The target is the epsilon subunit of F0F1 ATP synthase from Aeriscardovia aeriphila.

Target sequence: MMTDDSVKASRKQFDLNLVASDHPVFTSPAKFVVIPDVAGSMGFLPGHEPVLTILGKGRVRIVDAEGNRHFFDVDGGFASFDENKLTVAVPHCSEELHAAHTSAGEQA

Starting binder, a 66-residue minibinder: SKRYFILPLRLKDKKGNVIRDFRLRVETESEGMAIIAEFLKNSKKDPKKFEKSFKKKYGKIIISEN

The two are predicted to dock like this:
Amino acid sequence: MMTDDSVKASRKQFDLNLVASDHPVFTSPAKFVVIPDVAGSMGFLPGHEPVLTILGKGRVRIVDAEGNRHFFDVDGGFASFDENKLTVAVPHCSEELHAAHTSAGEQA
Amino acid sequence: SKRYFILPLRLKDKKGNVIRDFRLRVETESEGMAIIAEFLKNSKKDPKKFEKSFKKKYGKIIISEN
């Protein structure tokens, strides 16, 4: 029984905000995100427990709420998950532009 | 029930070898971010000395270390 908005949002998607030091990069509802954390990688699903972590060097992998995949190469930063929201803050990142594998869609 | 964040931290020596993995339990995002800032600022210069002082300062909120 879905009785409130937070329970409903936790079951289907969560809010993702990826910010570089000089600009917002990607803000969207997401179903799944993997970040390069201290131990290799850490995955986030809707309703994930509260976490603060430091990012290592690697790739942020995003499945948005529509199922499209996005990839960003990062070298350091941090991530915070709380209240069904994931914020990823990095000094620099670059998007993998041919990452439109999930759709016949246009790039950038 | 009391809400908290898990804060995993990895301390490396100057050669890049892992000295210690910590998991801290912090009550607020602000508390966690302050610890992250301290860790990033101070852990690289003398990692073994940093480990000792860090454990002394935060020992009560370290919930695991490897």

Every structure and binding outcome below comes from prediction, and none was measured.

## Variant 1: S30E/M33L/L40A

For S30E/M33L/L40A, the model expected binding to fall. All three positions lay in the binder's first helix, where Met33 had rested against the target's Phe78 and Leu40 against its Ile54, while Ser30 had no steady partner. The variant could not be placed on the target with confidence. Trimming hydrophobic surface may have hurt, but the substitutions could not be judged separately, and the starting binder remained the working design.

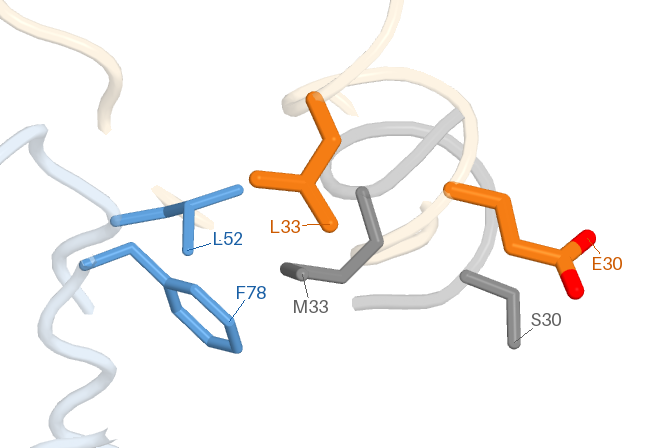
M33L and S30E near the target's Leu52 and Phe78, with old side chains in gray, new ones in orange and target residues in blue. Each close-up shows one of several predicted models, with close polar atoms joined by dashes; some don't hold up in repeat predictions, and the text doesn't count them.

## Variant 2: F5Y/E29L

F5Y/E29L was expected to weaken binding. Phe5, on the binder's first strand, had sat among the target's Pro50, Val51, Leu52 and Asp82, and the helix residue Glu29 had hydrogen-bonded to the target's Ser80. Tyrosine adds a hydroxyl to a largely nonpolar contact, and leucine's side chain cannot hydrogen-bond. With no reliable model of the complex, either remained a possible cause.

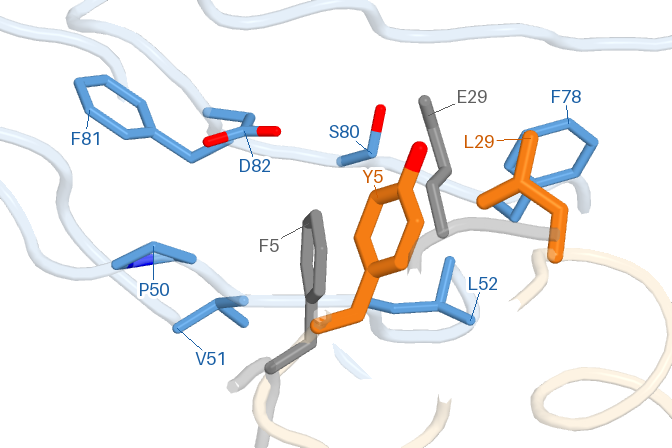
F5Y and E29L, with target residues including Pro50, Leu52, Ser80 and Asp82.

## Variant 3: F5Y/I6Y/R10K

Introduced into the binder, F5Y/I6Y/R10K gave a lower predicted affinity. All three changes fell on the first strand. Ile6 had formed backbone hydrogen bonds with the target's Pro50 and Leu52, while Arg10 had lain against the target's Val38 and bonded to its backbone. Again the binding mode was uncertain. Tyr5 had now appeared in two setbacks, though never alone.

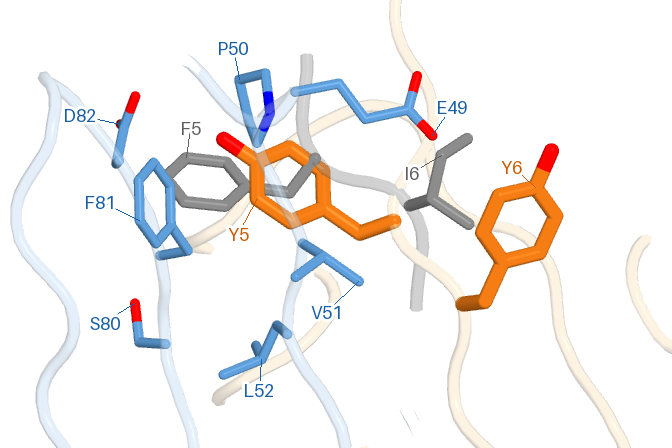
F5Y and I6Y beside the target's Glu49 to Leu52 and Ser80 to Asp82.

## Variant 4: Y4W/R10L/E29H

With Y4W/R10L/E29H, predicted binding fell. The binder's loop residue Tyr4 had only grazed the target's Pro50, whereas Arg10 and Glu29 had hydrogen-bonded to Val38 and Ser80. Disturbing those polar contacts could have been costly, but the model found no dependable placement to show what the new side chains did.

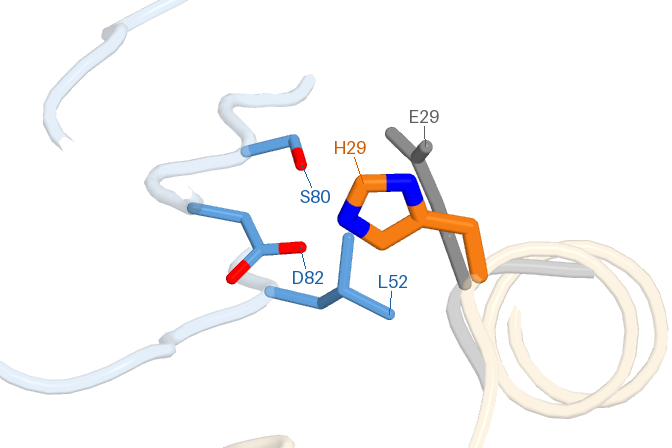
E29H near the target's Leu52, Ser80 and Asp82, with the variant laid onto the earlier design's pose.

## Variant 5: K12Q/I36M

K12Q/I36M was expected to improve binding. Position 12, on the binder's first strand, had no steady target contact as either lysine or glutamine. In the helix, Ile36 had reached only the target's Ile54, but Met36 also met Thr53 and Phe78. A longer, flexible side chain plausibly covered this mostly hydrophobic patch better, although it was not tested alone. Both substitutions entered the working design.

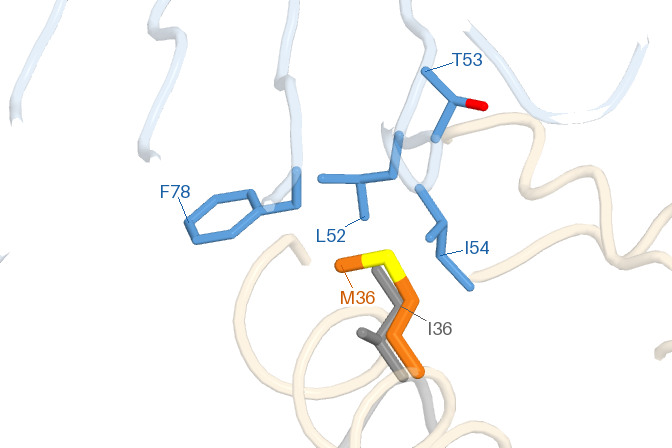
I36M with the target's Leu52, Thr53, Ile54 and Phe78.

## Variant 6: I6F/L9F

Adding I6F/L9F lowered the predicted affinity. On the binder's first strand, Phe6 kept the backbone bonds to the target's Pro50 and Leu52 and added contact with Glu49. Phe9 pressed against the target's Ile54, which Leu9 had only brushed. These gains did not explain the decline. One possibility is that the bulky rings suited the strand less well. Neither was kept.

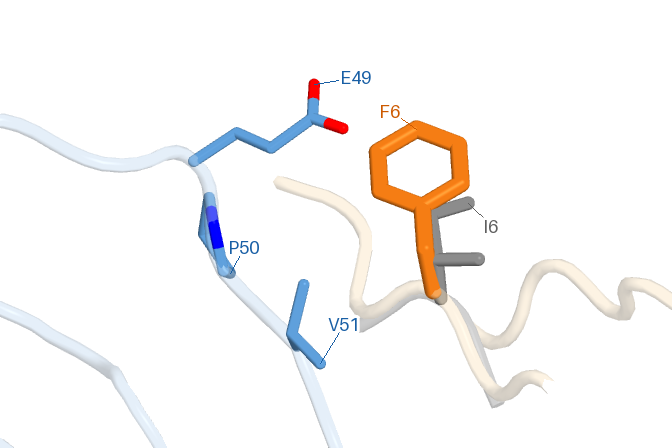
I6F beside the target's Glu49, Pro50 and Val51.

## Variant 7: I6R/M36A

For I6R/M36A, the model expected binding to fall sharply, and it offered no trustworthy complex. Alanine is too short to span the target's Thr53, Ile54 and Phe78 as Met36 had. Arginine, meanwhile, replaced a branched residue well suited to strands at the point where the two backbones paired. Either change could have undermined the interface.

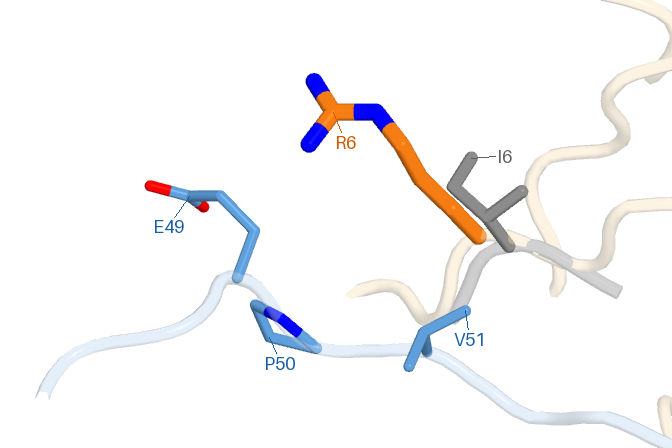
I6R near the target's Glu49, Pro50 and Val51.

## Variant 8: R10H

R10H was expected to improve binding greatly. Histidine lay against Val38 and Ala39 in a target loop, just as arginine had in the working design, and the binder's Gln12 gained contact with Val38. The compact, mostly uncharged ring may have fitted these small nonpolar residues better than a long, charged chain. The contacts changed too little to explain so large a gain, but this single substitution earned the credit and joined the working design.

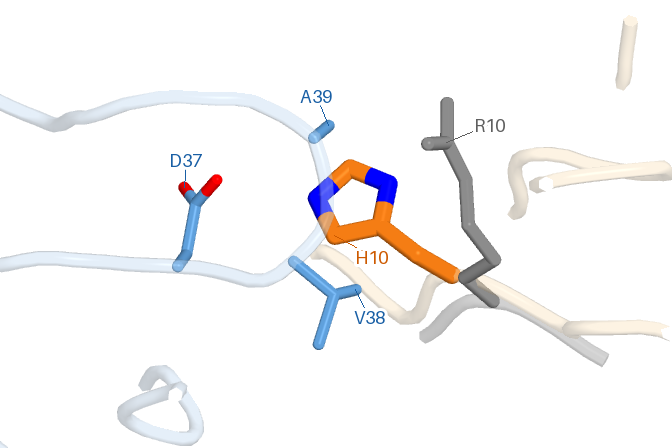
R10H against the target's Asp37, Val38 and Ala39.

## Variant 9: E29N

Introduced on its own, E29N compromised the predicted affinity. The binder's Glu29 had leaned on the target's Leu52 and hydrogen-bonded to Ser80, and the shorter asparagine scarcely reached either. A new hydrogen bond from the binder's His10 to the target's Asp37 did not make up the difference. Position 29 seemed to need reach as well as polarity, and glutamate stayed.

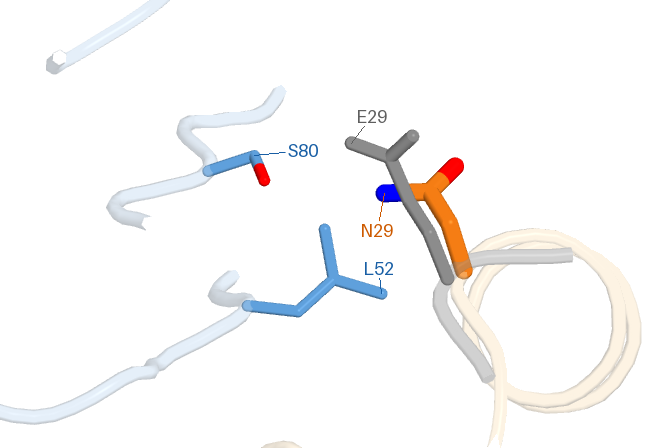
E29N with the target's Leu52 and Ser80.

## Variant 10: P8I

For P8I, the model expected binding to hold. Pro8, in the binder's first strand, had rested on the target's Thr53. Isoleucine, which has the backbone NH that proline lacks, made backbone hydrogen bonds with Leu52 and Thr53 and touched Met42 and Val51. The binder's Glu29 lost contact with Leu52, however. The extra bonds brought no net predicted gain, so proline was retained.

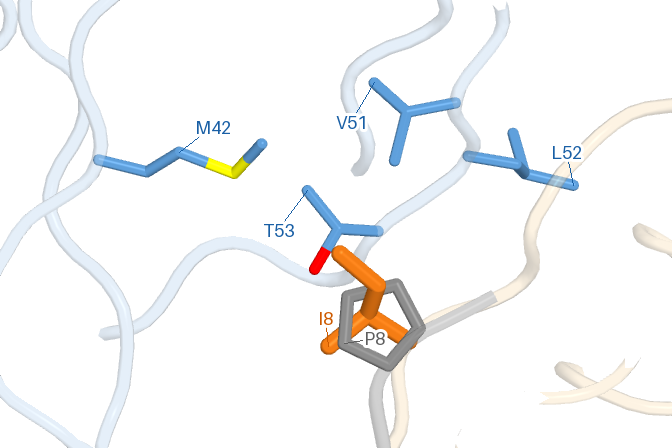
P8I among the target's Met42, Val51, Leu52 and Thr53.

## Variant 11: R3Y/L7A/P8V

R3Y/L7A/P8V was expected to leave binding about as it was. In the binder's opening loop, Tyr3 traded arginine's salt bridge with the target's Asp82 for a hydrogen bond, and also lay against Pro50. Val8 made the same backbone bonds as Ile8 had and met Met42, while Ala7 all but lost the target's Leu52.

Elsewhere, the binder's His10 gained contact with Asp37, but Phe5 lost Val51 and Glu29 lost Leu52. Gains and losses may have cancelled, and the working design was unchanged.

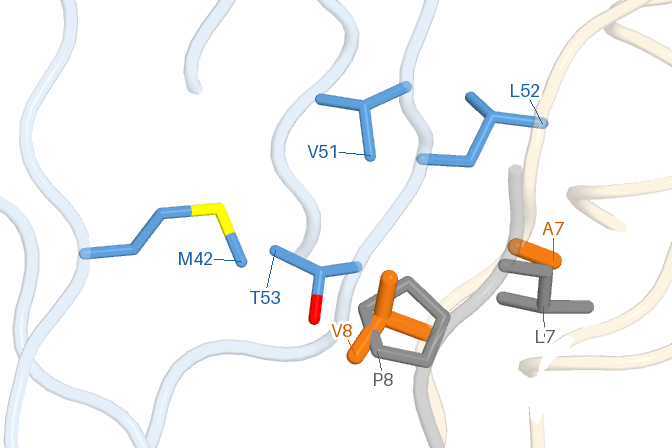
P8V and L7A with the target's Met42, Val51, Leu52 and Thr53.

## Variant 12: I6F/Q12K/V26F

With I6F/Q12K/V26F, the predicted affinity was badly compromised. Phe6 again kept its backbone bonds and touched the target's Glu49, and Lys12 contacted Val38 as glutamine had. On the binder's second strand, Phe26 lost valine's faint contact with the target's Leu52.

The binder's Arg23 gained a salt bridge to Glu49, while Phe5 slipped off Val51. These modest shifts did not account for the large drop, though Phe6 had now featured in two weaker predictions.

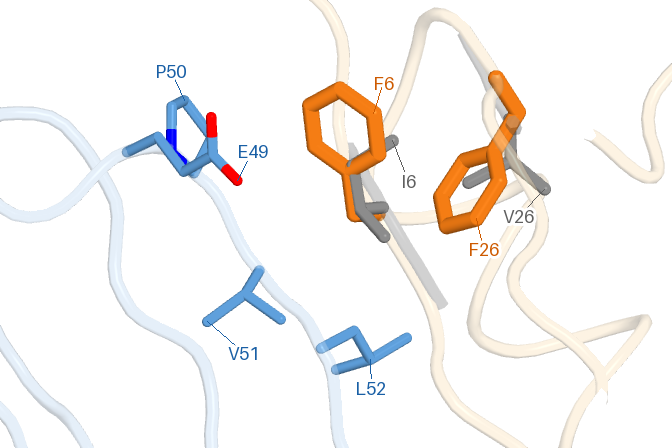
I6F and V26F near the target's Glu49, Pro50, Val51 and Leu52.

## Variant 13: R23N/L40D

For R23N/L40D, the model expected a steep fall in binding. Position 23, on the binder's second strand, had no steady target contact before or after. In the helix, Leu40 had rested on the target's Ile54, which Asp40 hardly reached, and the binder's Phe5 lost Val51. Placing a short, charged side chain at a hydrophobic contact was the likelier cause, though it was not isolated.

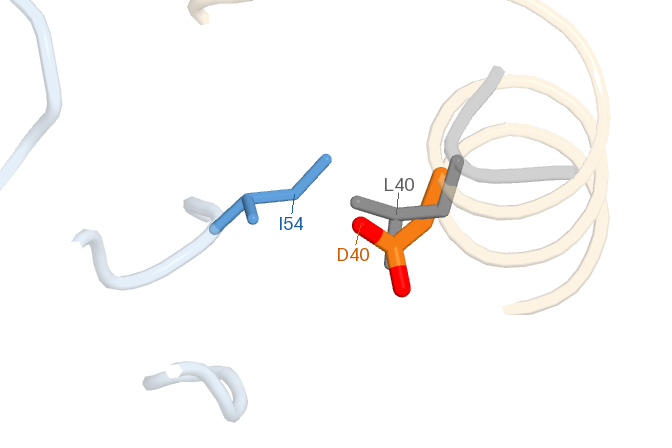
L40D beside the target's Ile54.

## Variant 14: L7I/E29K/M33F

L7I/E29K/M33F was expected to strengthen binding. Ile7 kept leucine's contact with the target's Leu52. Lys29 gave up glutamate's contacts with Leu52 and Ser80 and formed a salt bridge with Asp82, while Phe33 covered both Leu52 and Phe78, where methionine had met only Phe78.

The binder's Arg3 also gained a salt bridge to Glu83, Pro8 reached Met42 and Leu40 reached Phe78, although Phe5 lost Val51. A positive charge beside acidic residues and a ring on the hydrophobic patch both made chemical sense, but their shares could not be separated. All three substitutions went into the working design.

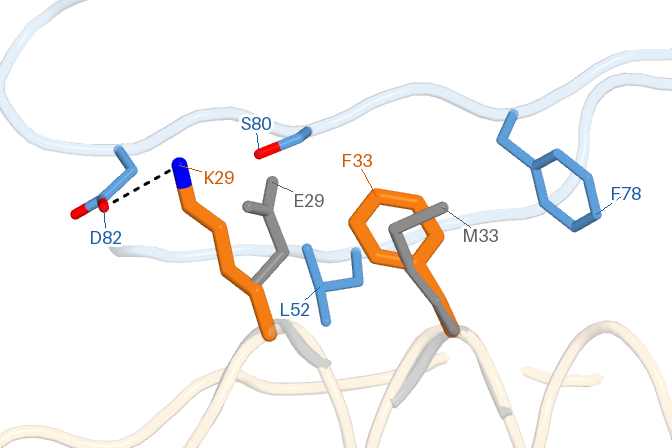
E29K and M33F with the target's Leu52, Phe78, Ser80 and Asp82.

## Variant 15: H10R/M36I/L40M

Introduced into the binder, H10R/M36I/L40M gave a much lower predicted affinity. Arg10 still lay against the target's Val38 and Ala39, but the binder's Gln12 lost Val38. Ile36 kept Leu52 and Ile54 while losing Thr53 and Phe78, and Met40 kept Ile54 while also losing Phe78. Two of these changes reversed substitutions adopted earlier, so the result supported His10 and Met36 without ranking their importance.

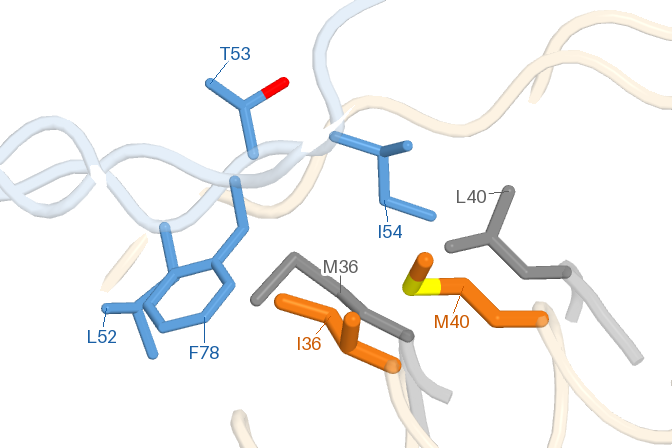
M36I and L40M with the target's Leu52, Thr53, Ile54 and Phe78.

## Variant 16: L40V

For L40V, the model expected binding to stay about level. Valine preserved the helix's contacts with the target's Ile54 and Phe78. The binder's neighboring Phe39 gained contact with Ile54, and Pro8 lost Met42. A somewhat smaller branched hydrophobic residue apparently sufficed here but offered no advantage, so Leu40 remained.

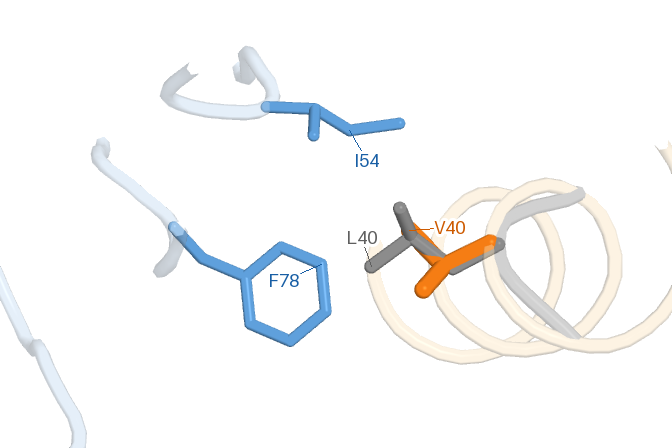
L40V against the target's Ile54 and Phe78.

## Variant 17: F5H/T28I

F5H/T28I was expected to weaken binding. His5 kept phenylalanine's contacts with the target's Pro50, Leu52 and Asp82 and added a hydrogen bond to Asp82. In a binder loop, Ile28 lost threonine's light touch on Leu52.

The binder's His10 gained a hydrogen bond to Asp37 and Lys29 met Leu52, while Pro8 lost Met42. The contacts did not clearly explain the decline. A more polar ring at position 5 may have been a poorer fit, consistent with the tyrosine variants, and neither substitution was kept.

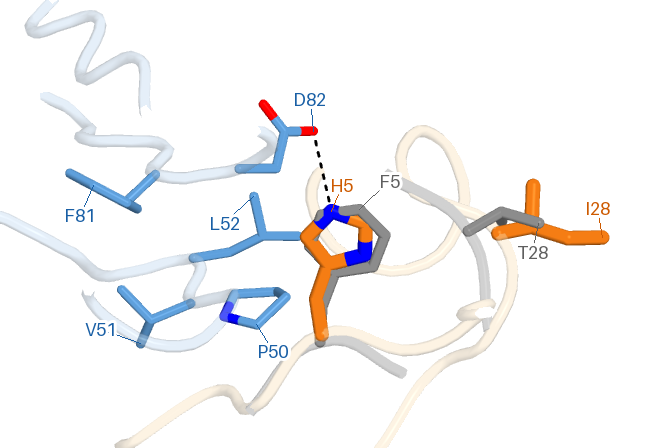
F5H and T28I with the target's Pro50, Val51, Leu52, Phe81 and Asp82.

## The final design

The best design was variant 14, which carried L7I/R10H/K12Q/E29K/M33F/I36M relative to the start. Its interface was modelled with confidence, and it was predicted to bind far better than the starting binder.

Final sequence: SKRYFIIPLHLQDKKGNVIRDFRLRVETKSEGFAIMAEFLKNSKKDPKKFEKSFKKKYGKIIISEN

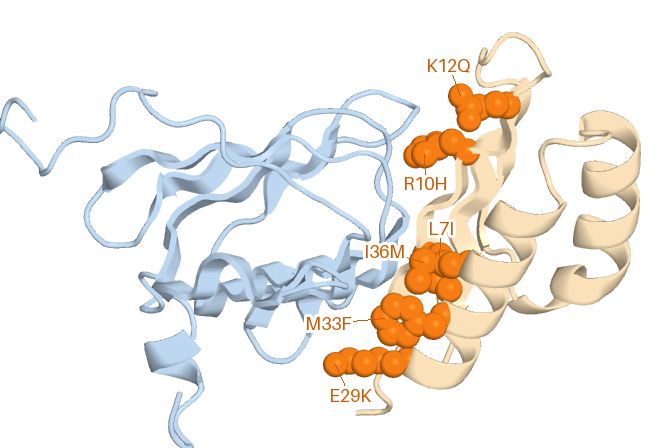
The whole final complex, with the target in pale blue, the binder in pale orange and side chains that differ from the start as orange spheres.

## What this target wants

The predictions favored a binder strand paired through its backbone with the target's Pro50 and Leu52, alongside a helix covering Leu52, Thr53, Ile54 and Phe78. On the strand, that meant a nonpolar ring at position 5, isoleucine at 6 and aliphatic residues at 7 and 9, with proline or a branched residue tolerated at 8. Histidine at 10, against the target's Val38 and Ala39, was the one improvement traced to a single substitution, and the binder's Gln12 and Val18 also contacted Val38.

On the helix, the favored set was an aromatic Phe33, a long, flexible Met36 and leucine or valine at 40. Position 29 did best with a long side chain able to make a polar contact. In the final design, Lys29 paired with the target's Asp82, and Arg3 with both Asp82 and Glu83.

The predictions argued against asparagine at binder position 29 and arginine in place of His10. More tentatively, since these changes came in combinations, they disfavored polar rings at 5, aromatic residues or arginine at 6, shorter side chains at 36, and alanine, aspartate or methionine at 40. Extra hydrogen bonds alone were no guarantee of better predicted binding.